# Mutations in a minibinder designed against a Nocardia ester cyclase

The target was an ester cyclase from Nocardia, and the sequence used may represent one domain of the protein. Its binding site combined a helical face with neighbouring strands and loops.

Target sequence: MTPRGVLTDRAAIRERYVELFDGLTEDKFEVLSRYYGENFFIDESHWYGRATGMFLGIPGGNRPVDFRVLHVCELRDGRMSKEQVWLDTAAIMQQLAPAQ

Starting minibinder, 87 residues: MNLEEFAEDNMELGAEIFEILVRKGRVNENTIDKYILFMFELLFDGPIELIARRSSKVTKKAVDELWKEFQKRLREVFEEVEKELEQ

Co-folded model of the target and the binder:
Amino acid sequence: MTPRGVLTDRAAIRERYVELFDGLTEDKFEVLSRYYGENFFIDESHWYGRATGMFLGIPGGNRPVDFRVLHVCELRDGRMSKEQVWLDTAAIMQQLAPAQ
Amino acid sequence: MNLEEFAEDNMELGAEIFEILVRKGRVNENTIDKYILFMFELLFDGPIELIARRSSKVTKKAVDELWKEFQKRLREVFEEVEKELEQ
Repeated sequence: MTPRGVLTDRAAIRERYVELFDGLTEDKFEVLSRYYGENFFIDESHWYGRATGMFLGIPGGNRPVDFRVLHVCELRDGRMSKEQVWLDTAAIMQQLAPAQ
Repeated sequence: MNLEEFAEDNMELGAEIFEILVRKGRVNENTIDKYILFMFELLFDGPIELIARRSSKVTKKAVDELWKEFQKRLREVFEEVEKELEQ
């Protein structure tokens, strides 16, 4: 699992969302669990999409893909002050592997 | 933290992301409603619940109003970008 690291800059957070949308179409997610701290929450969700181009550096081939996501978000001073996302990259790589 | 402060900033973030997606052709007349809902769920569901756990001022009415304002803001962005691209 290769996280993008902790994002605390508004522009970096925006670009991360755009990159996710660029790699997938027909997106849908389902929140499985959500955990709350004092000023942060953690989502465990299942994401579904169609990998139309390159996704995580892998040719998508317009193939459907689904995977688990862990998302940590902190709120401070009236904004999303911190964002971190973990993807099940092993599942993604297995689904987008060339045919055996 | 209160809902109004968060909503103002987070709505601007959502509008910025949405504008980029419209310009890239990801959002169009056939997909706009689905994208608006998806983005609201993605950007607001968690934060609203977090804020609500510490504030009784986060009511169903307040959330409904936020949802309506979000839809209005994003449709305006869509219309503005579409008009710009037609020129």

The binder's first helix lay along the target's helical face, from Arg10 to Asp22. Its second helix ran from target Phe21 towards the strand residues Tyr36, Phe41 and Leu75. Each step mutated the running best and was compared with it. All structures and effects on binding were computed predictions, and none was measured.

## The strand surface and the binder's amino terminus

Step 1 combined Gly46→Pro and Arg54→Asn in the second helix, and the modelled interface improved. Binder Gly46 had only grazed the target, whereas proline rested against target Arg34, Phe41 and Asp43. Binder Asn54 kept the arginine's contact with target Glu38 and added a hydrogen bond to the Gly37 backbone. Either the rigid ring or the short polar side chain could have helped, and both were carried forward.

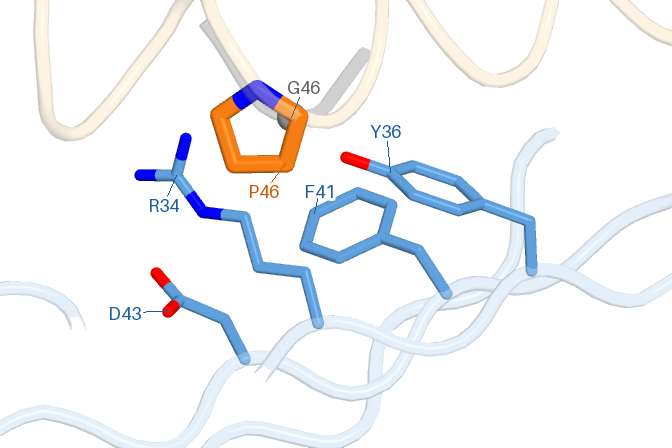
Binder Gly46→Pro beside target Arg34, Tyr36, Phe41 and Asp43, with the old side chain gray, the new one orange and target residues blue. Here and below, any dashes link polar atoms that lie close in one sampled model; the description keeps to bonds found in a majority of the models.

Step 2, Met1→Tyr with Leu50→Tyr, underperformed in silico. The binder's terminal residue moved from target Leu75 to Gly78. In the second helix, binder Tyr50 reached target Phe41 but gave up Asn39 and Phe40. Binder Phe6 also lost target Leu75, Gly78 and Arg79, suggesting that the added rings disturbed the neighbouring fit.

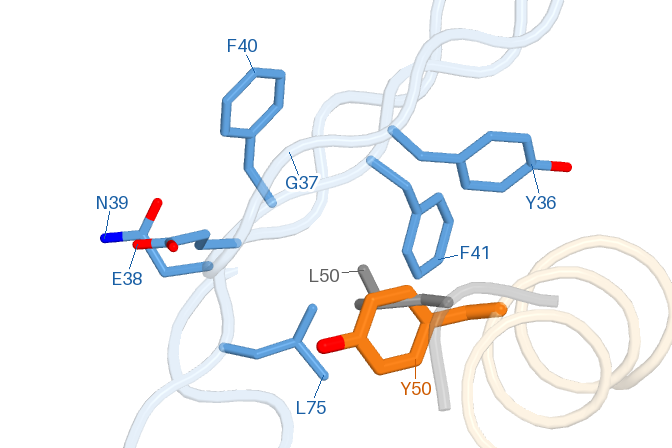
Binder Leu50→Tyr among target Tyr36, Asn39, Phe40, Phe41 and Leu75.

## The aromatic patch and its flanks

Step 3 introduced Arg26→Glu, Leu42→Pro and Glu49→Ala, with a strongly negative predicted effect. The complex could not be modelled reliably, so only the old contacts offered clues. Binder Arg26, in the loop, had formed a salt bridge with target Asp22, while Leu42 had touched target Tyr17, Phe21, Phe29 and Trp47, and Glu49 had met target Tyr36. Charge reversal beside an aspartate and a proline within a helix were both plausible causes.

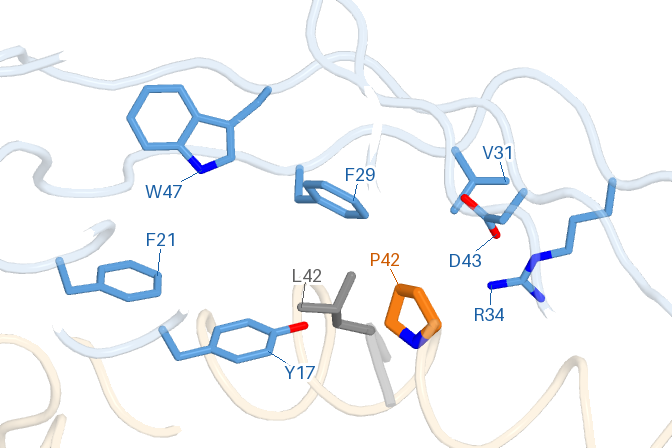
Binder Leu42→Pro with target Tyr17, Phe21, Phe29 and Trp47.

With Met1→Phe, Glu41→Ser and Asp45→Gly in step 4, the modelled interface deteriorated sharply. Again, no dependable binding arrangement emerged. Binder Met1 had lain against target Leu75, Glu41 against target Phe29, and Asp45 only just within reach of target Arg34. Serine and glycine may have loosened the second helix, although no mutation could be singled out.

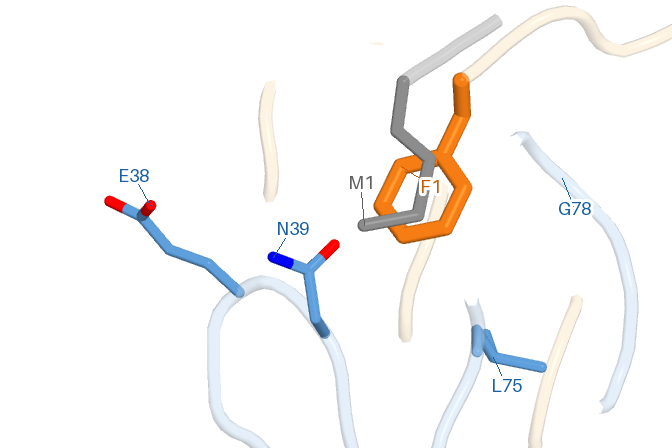
Binder Met1→Phe near target Glu38, Asn39, Leu75 and Gly78.

Step 5 made Leu42→Val alone and outperformed the running best in silico. Valine retained target Tyr17, Phe21 and Trp47 but no longer reached Phe29. In the first helix, binder Ile17 gained contact with target Val18, and binder Leu21 with target Asp22. A shorter hydrophobic side chain may have let the binder settle more comfortably over the aromatic patch. Val42 was carried forward.

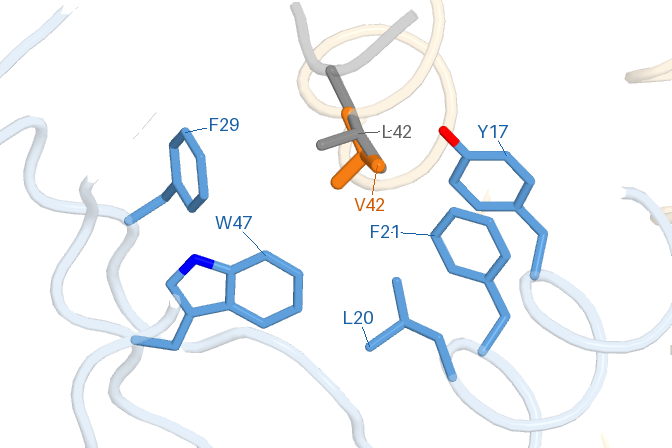
Binder Leu42→Val facing target Tyr17, Leu20, Phe21, Phe29 and Trp47.

For step 6, Phe6→Trp with Lys34→Arg, the predicted effect was strongly negative. Phe6, in the binder's first helix, had touched target Leu75 and Gly78, and tryptophan kept only Gly78. Lys34, in the second helix, had formed a salt bridge with target Asp27, whereas arginine merely brushed target Glu26. Both replacements preserved the general chemistry, so shape seemed the likelier problem.

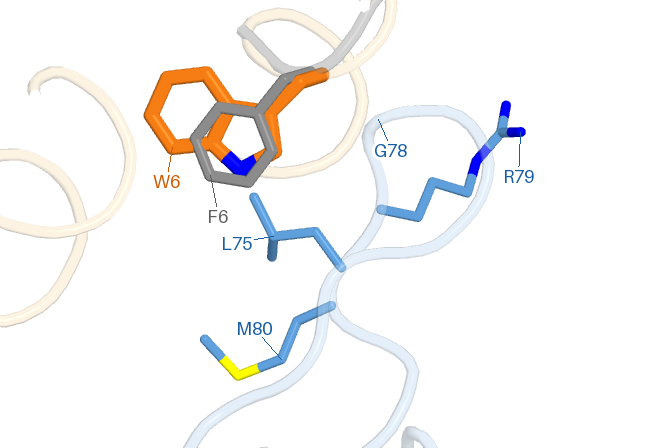
Binder Phe6→Trp beside target Leu75, Gly78, Arg79 and Met80.

The modelled interface deteriorated under Leu21→Ile, the sole mutation of step 7. This first-helix residue stayed against target Phe21 but exchanged Asp22 for Glu26. Binder Tyr35 also lost its packing against target Phe21 and Thr25. Isoleucine branches closer to the backbone than leucine, which may have upset how the two binder residues shared the target's ring.

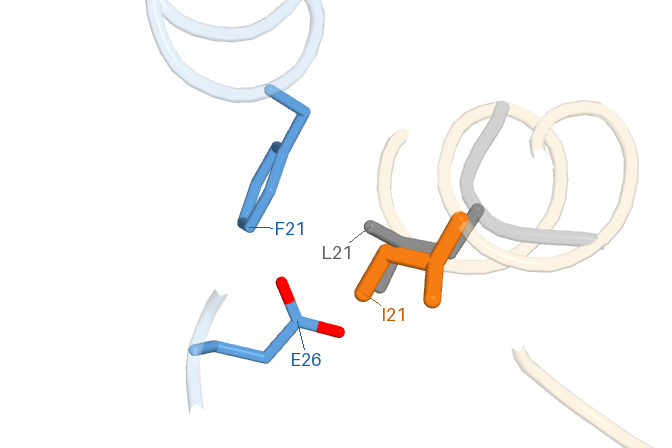
Binder Leu21→Ile near target Phe21 and Glu26, with the old binder laid onto the new pose.

## From target Leu75 back to Phe21

Step 8, Pro47→Ile in the second helix, underperformed in silico. Both side chains touched target Phe41 and Leu75, so local contacts did not explain the result. Further away, binder Tyr35 lost its hydrogen bond to the backbone of target Phe21. Proline may have mattered more for the backbone shape it imposed than for its hydrophobic surface.

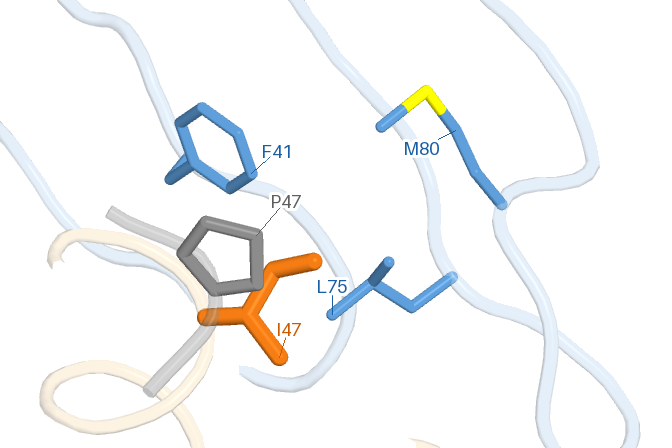
Binder Pro47→Ile beside target Phe41, Leu75 and Met80.

Step 9 brought together Asp9→Glu, Phe38→Arg and Leu43→Ile, and the modelled interface deteriorated markedly. Binder Glu9 kept the salt bridge to target Arg10 but lost Arg79. Binder Arg38 paired with target Glu26 while surrendering the phenylalanine's contacts with target Leu24 and Trp47. Binder Ile43 no longer held target Tyr17. The new charge pair apparently could not offset the accompanying losses.

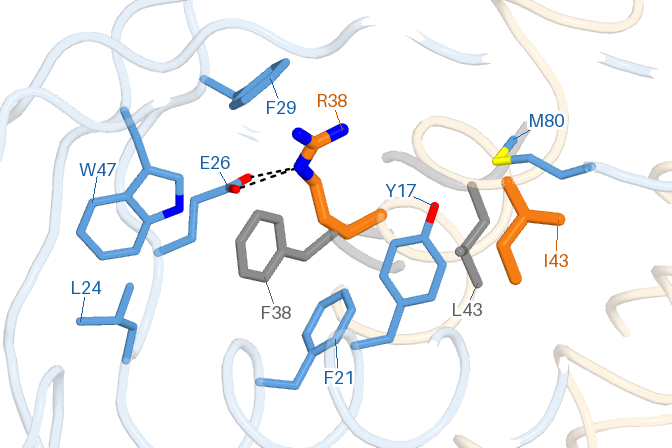
Binder Phe38→Arg and Leu43→Ile with target Tyr17, Phe21, Leu24, Glu26, Phe29 and Trp47.

The predicted effect of Asp9→Ala, Arg26→Lys and Phe38→Ile in step 10 was negative. Alanine could not form the salt bridge to target Arg10, and binder Lys26 paired with target Asp27 instead of Asp22. Binder Ile38 kept target Phe21 and reached Phe29, but lost Leu24, Glu26 and Trp47. Binder Tyr35 also left target Phe21, so the cause could not be localised.

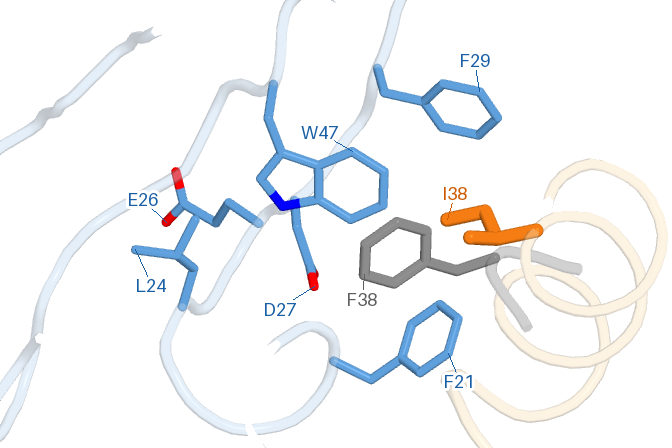
Binder Phe38→Ile among target Phe21, Leu24, Glu26, Asp27, Phe29 and Trp47.

Step 11 tested Phe6→Trp by itself, and it underperformed by a wide margin in silico. This mutation alone could therefore account for the outcome of step 6. Here tryptophan touched target Leu75 and Gly78, just as phenylalanine had, but the distant binder Tyr35 lost its hold on target Phe21. The larger ring may have shifted the binder's seating, though its own contacts revealed no defect.

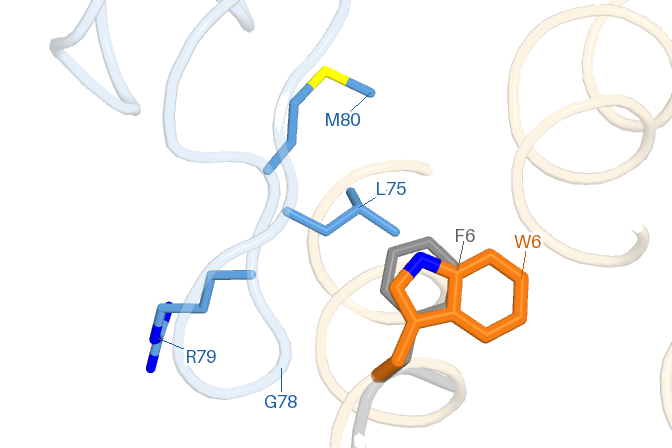
Binder Phe6→Trp with target Leu75, Gly78, Arg79 and Met80.

In step 12, Phe6→Tyr, Val42→Glu and Arg53→Gln made the modelled interface deteriorate. Binder Tyr6 traded target Gly78 for Arg79, while Gln53 preserved the contact with target Tyr36. Binder Glu42 lost target Tyr17 and Trp47 and lay close to the similarly charged target Glu26. An acid in this aromatic setting was a likely liability, although it was not tested separately.

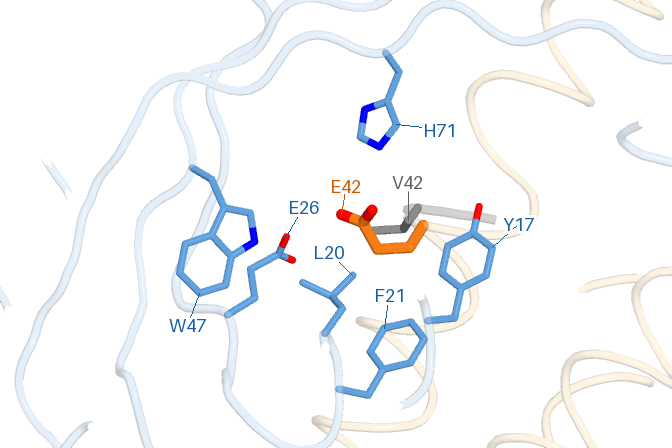
Binder Val42→Glu near target Tyr17, Leu20, Phe21, Glu26 and Trp47.

## The helical face and the surroundings of target Glu26

Step 13 paired Ile20→Tyr with Phe38→Val and underperformed in silico. Binder Tyr20, in the first helix, touched target Val18 as isoleucine had. Binder Val38 kept target Trp47 but moved from Phe21, Leu24 and Glu26 towards Asp27 and Phe29. Binder Ile17 also lost target Phe21, and Lys34 its salt bridge to target Asp27, suggesting a looser fit around the aromatic patch.

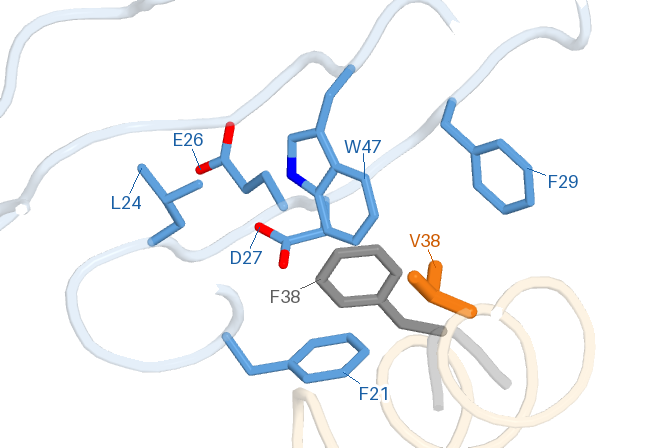
Binder Phe38→Val among target Phe21, Leu24, Glu26, Asp27, Phe29 and Trp47.

Asp9→Gly and Glu49→Pro, made in step 14, had a large negative predicted effect. Glycine removed the salt bridge to target Arg10, and binder Leu13 lost contact with that arginine too. Binder Pro49 remained against target Tyr36, whose backbone gained hydrogen bonding from the binder. Both new residues tend to destabilise helices, which may have compounded the lost charge pair.

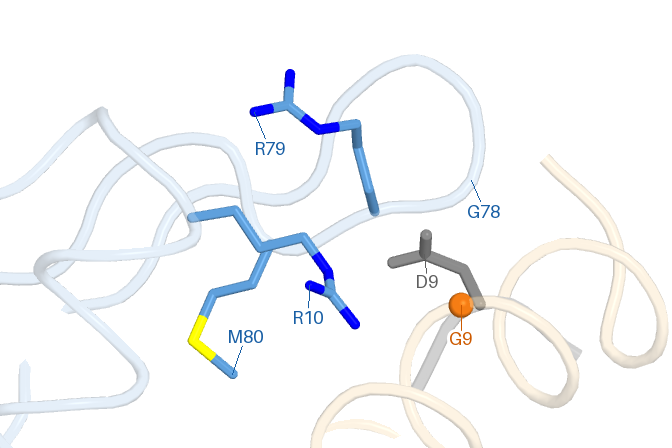
Binder Asp9→Gly near target Arg10, Gly78, Arg79 and Met80.

Step 15 comprised Leu21→Tyr, Phe38→His and Ile51→Phe, and the modelled interface deteriorated severely. Binder Tyr21 kept target Phe21 but lost Asp22. Binder His38 formed a hydrogen bond with target Glu26 while leaving Phe21, Leu24 and Trp47, and binder Phe51 stayed on target Leu75. Binder Leu13 and Glu16 both disengaged from target Arg14, perhaps because the added bulk displaced the first helix.

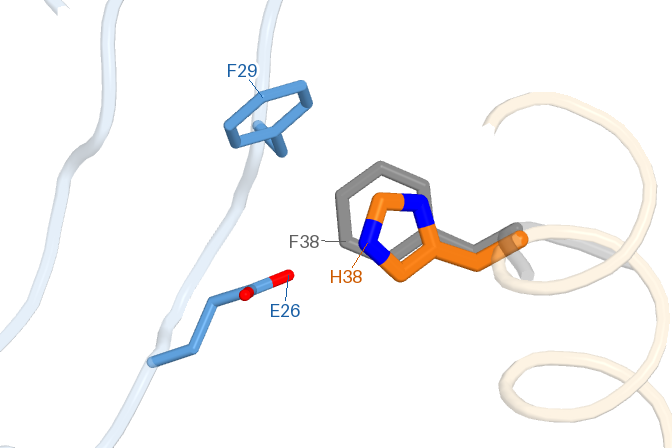
Binder Phe38→His beside target Glu26 and Phe29, with the old binder laid onto the new pose.

Step 16, with Ile20→Asp, Glu49→Tyr and Asn54→His, substantially underperformed in silico. Binder Asp20 gained a salt bridge to target Arg14 at the cost of hydrophobic contact with Val18. Binder Tyr49 still met target Tyr36, and His54 formed a hydrogen bond with the target Glu38 backbone. Binder Lys24 lost its packing against target Asp22, and Val42 lost target Trp47. The new polar contacts seemed a poor exchange for that packing.

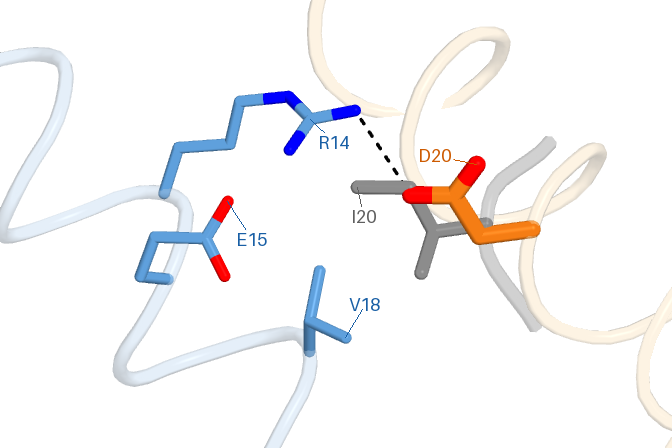
Binder Ile20→Asp facing target Arg14, Glu15 and Val18.

Step 17 introduced Phe38→Asp, Glu41→Asn and Arg53→Asn in the second helix, and the predicted effect was positive. Binder Asn41 made no lasting contact but removed a negative charge near target Glu26. Binder Asp38, however, placed another there and gave up the phenylalanine's packing, while Asn53 only skimmed target Tyr36. Binder Lys34 exchanged its salt bridge to target Asp27 for contact with Thr25 and a hydrogen bond to the Glu26 backbone. These contacts did not clearly explain the gain. All three mutations were kept.

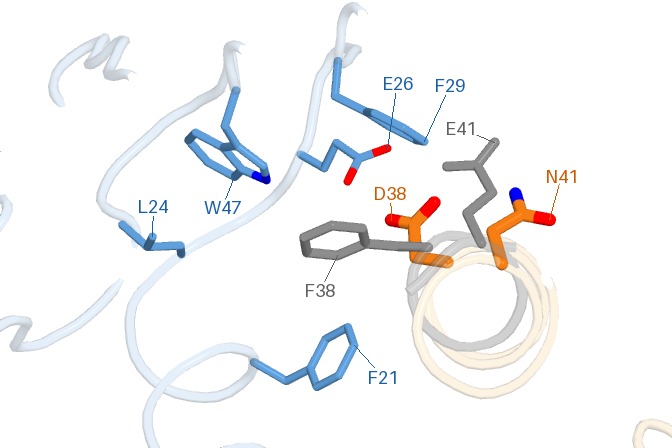
Binder Phe38→Asp and Glu41→Asn with target Phe21, Leu24, Glu26, Phe29 and Trp47.

## The resulting interface

The best design overall came from step 17 and carried Phe38→Asp, Glu41→Asn, Leu42→Val, Gly46→Pro, Arg53→Asn and Arg54→Asn, all in the second helix. It far outperformed the starting design in silico, and its interface was predicted with confidence.

Final sequence: MNLEEFAEDNMELGAEIFEILVRKGRVNENTIDKYILDMFNVLFDPPIELIANNSSKVTKKAVDELWKEFQKRLREVFEEVEKELEQ

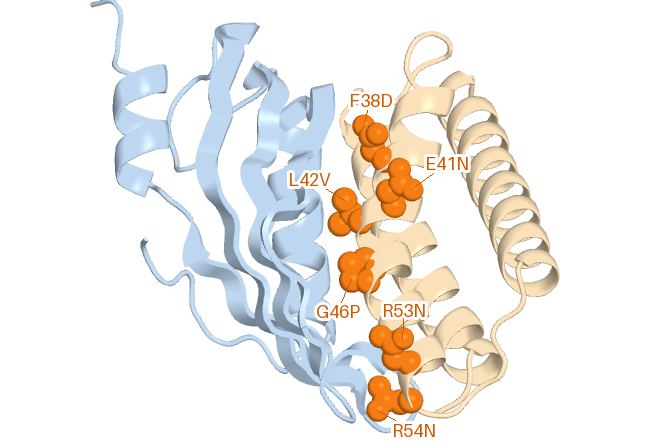
The whole final complex, with the target pale blue, the binder pale orange and side chains that differ from the start shown as orange spheres.

Against this target, the predictions favored a hydrophobic centre bordered by complementary charges. Binder Ile17, Ile20, Leu21, Tyr35, Met39, Val42 and Leu43 together covered target Tyr17, Val18 and Phe21. Single mutations supported valine over leucine at binder position 42 and leucine over isoleucine at 21. The best design also kept acidic Asp9 and Glu16 opposite target Arg10 and Arg14, and basic Lys24 and Arg26 opposite target Asp22.

Around target Tyr36, Phe41 and Leu75, the favored binder residues were Met1, Phe6, Pro46, Pro47, Leu50 and Ile51, with Asn54 bonding to the adjacent target backbone. Position 6 preferred phenylalanine to tryptophan, and position 47 proline to isoleucine. Binder position 38 did not require an aromatic ring, although aspartate there was favored only alongside asparagines at 41 and 53.

The predictions argued against enlarging binder Phe6 and, less directly because the mutations came in groups, against charges at 20 or 42, loss of the acid at 9, glycine at 9 or 45, and proline at 42 or 49. They favored preserving the fit around target Phe21 and Leu75 over adding a salt bridge at its expense.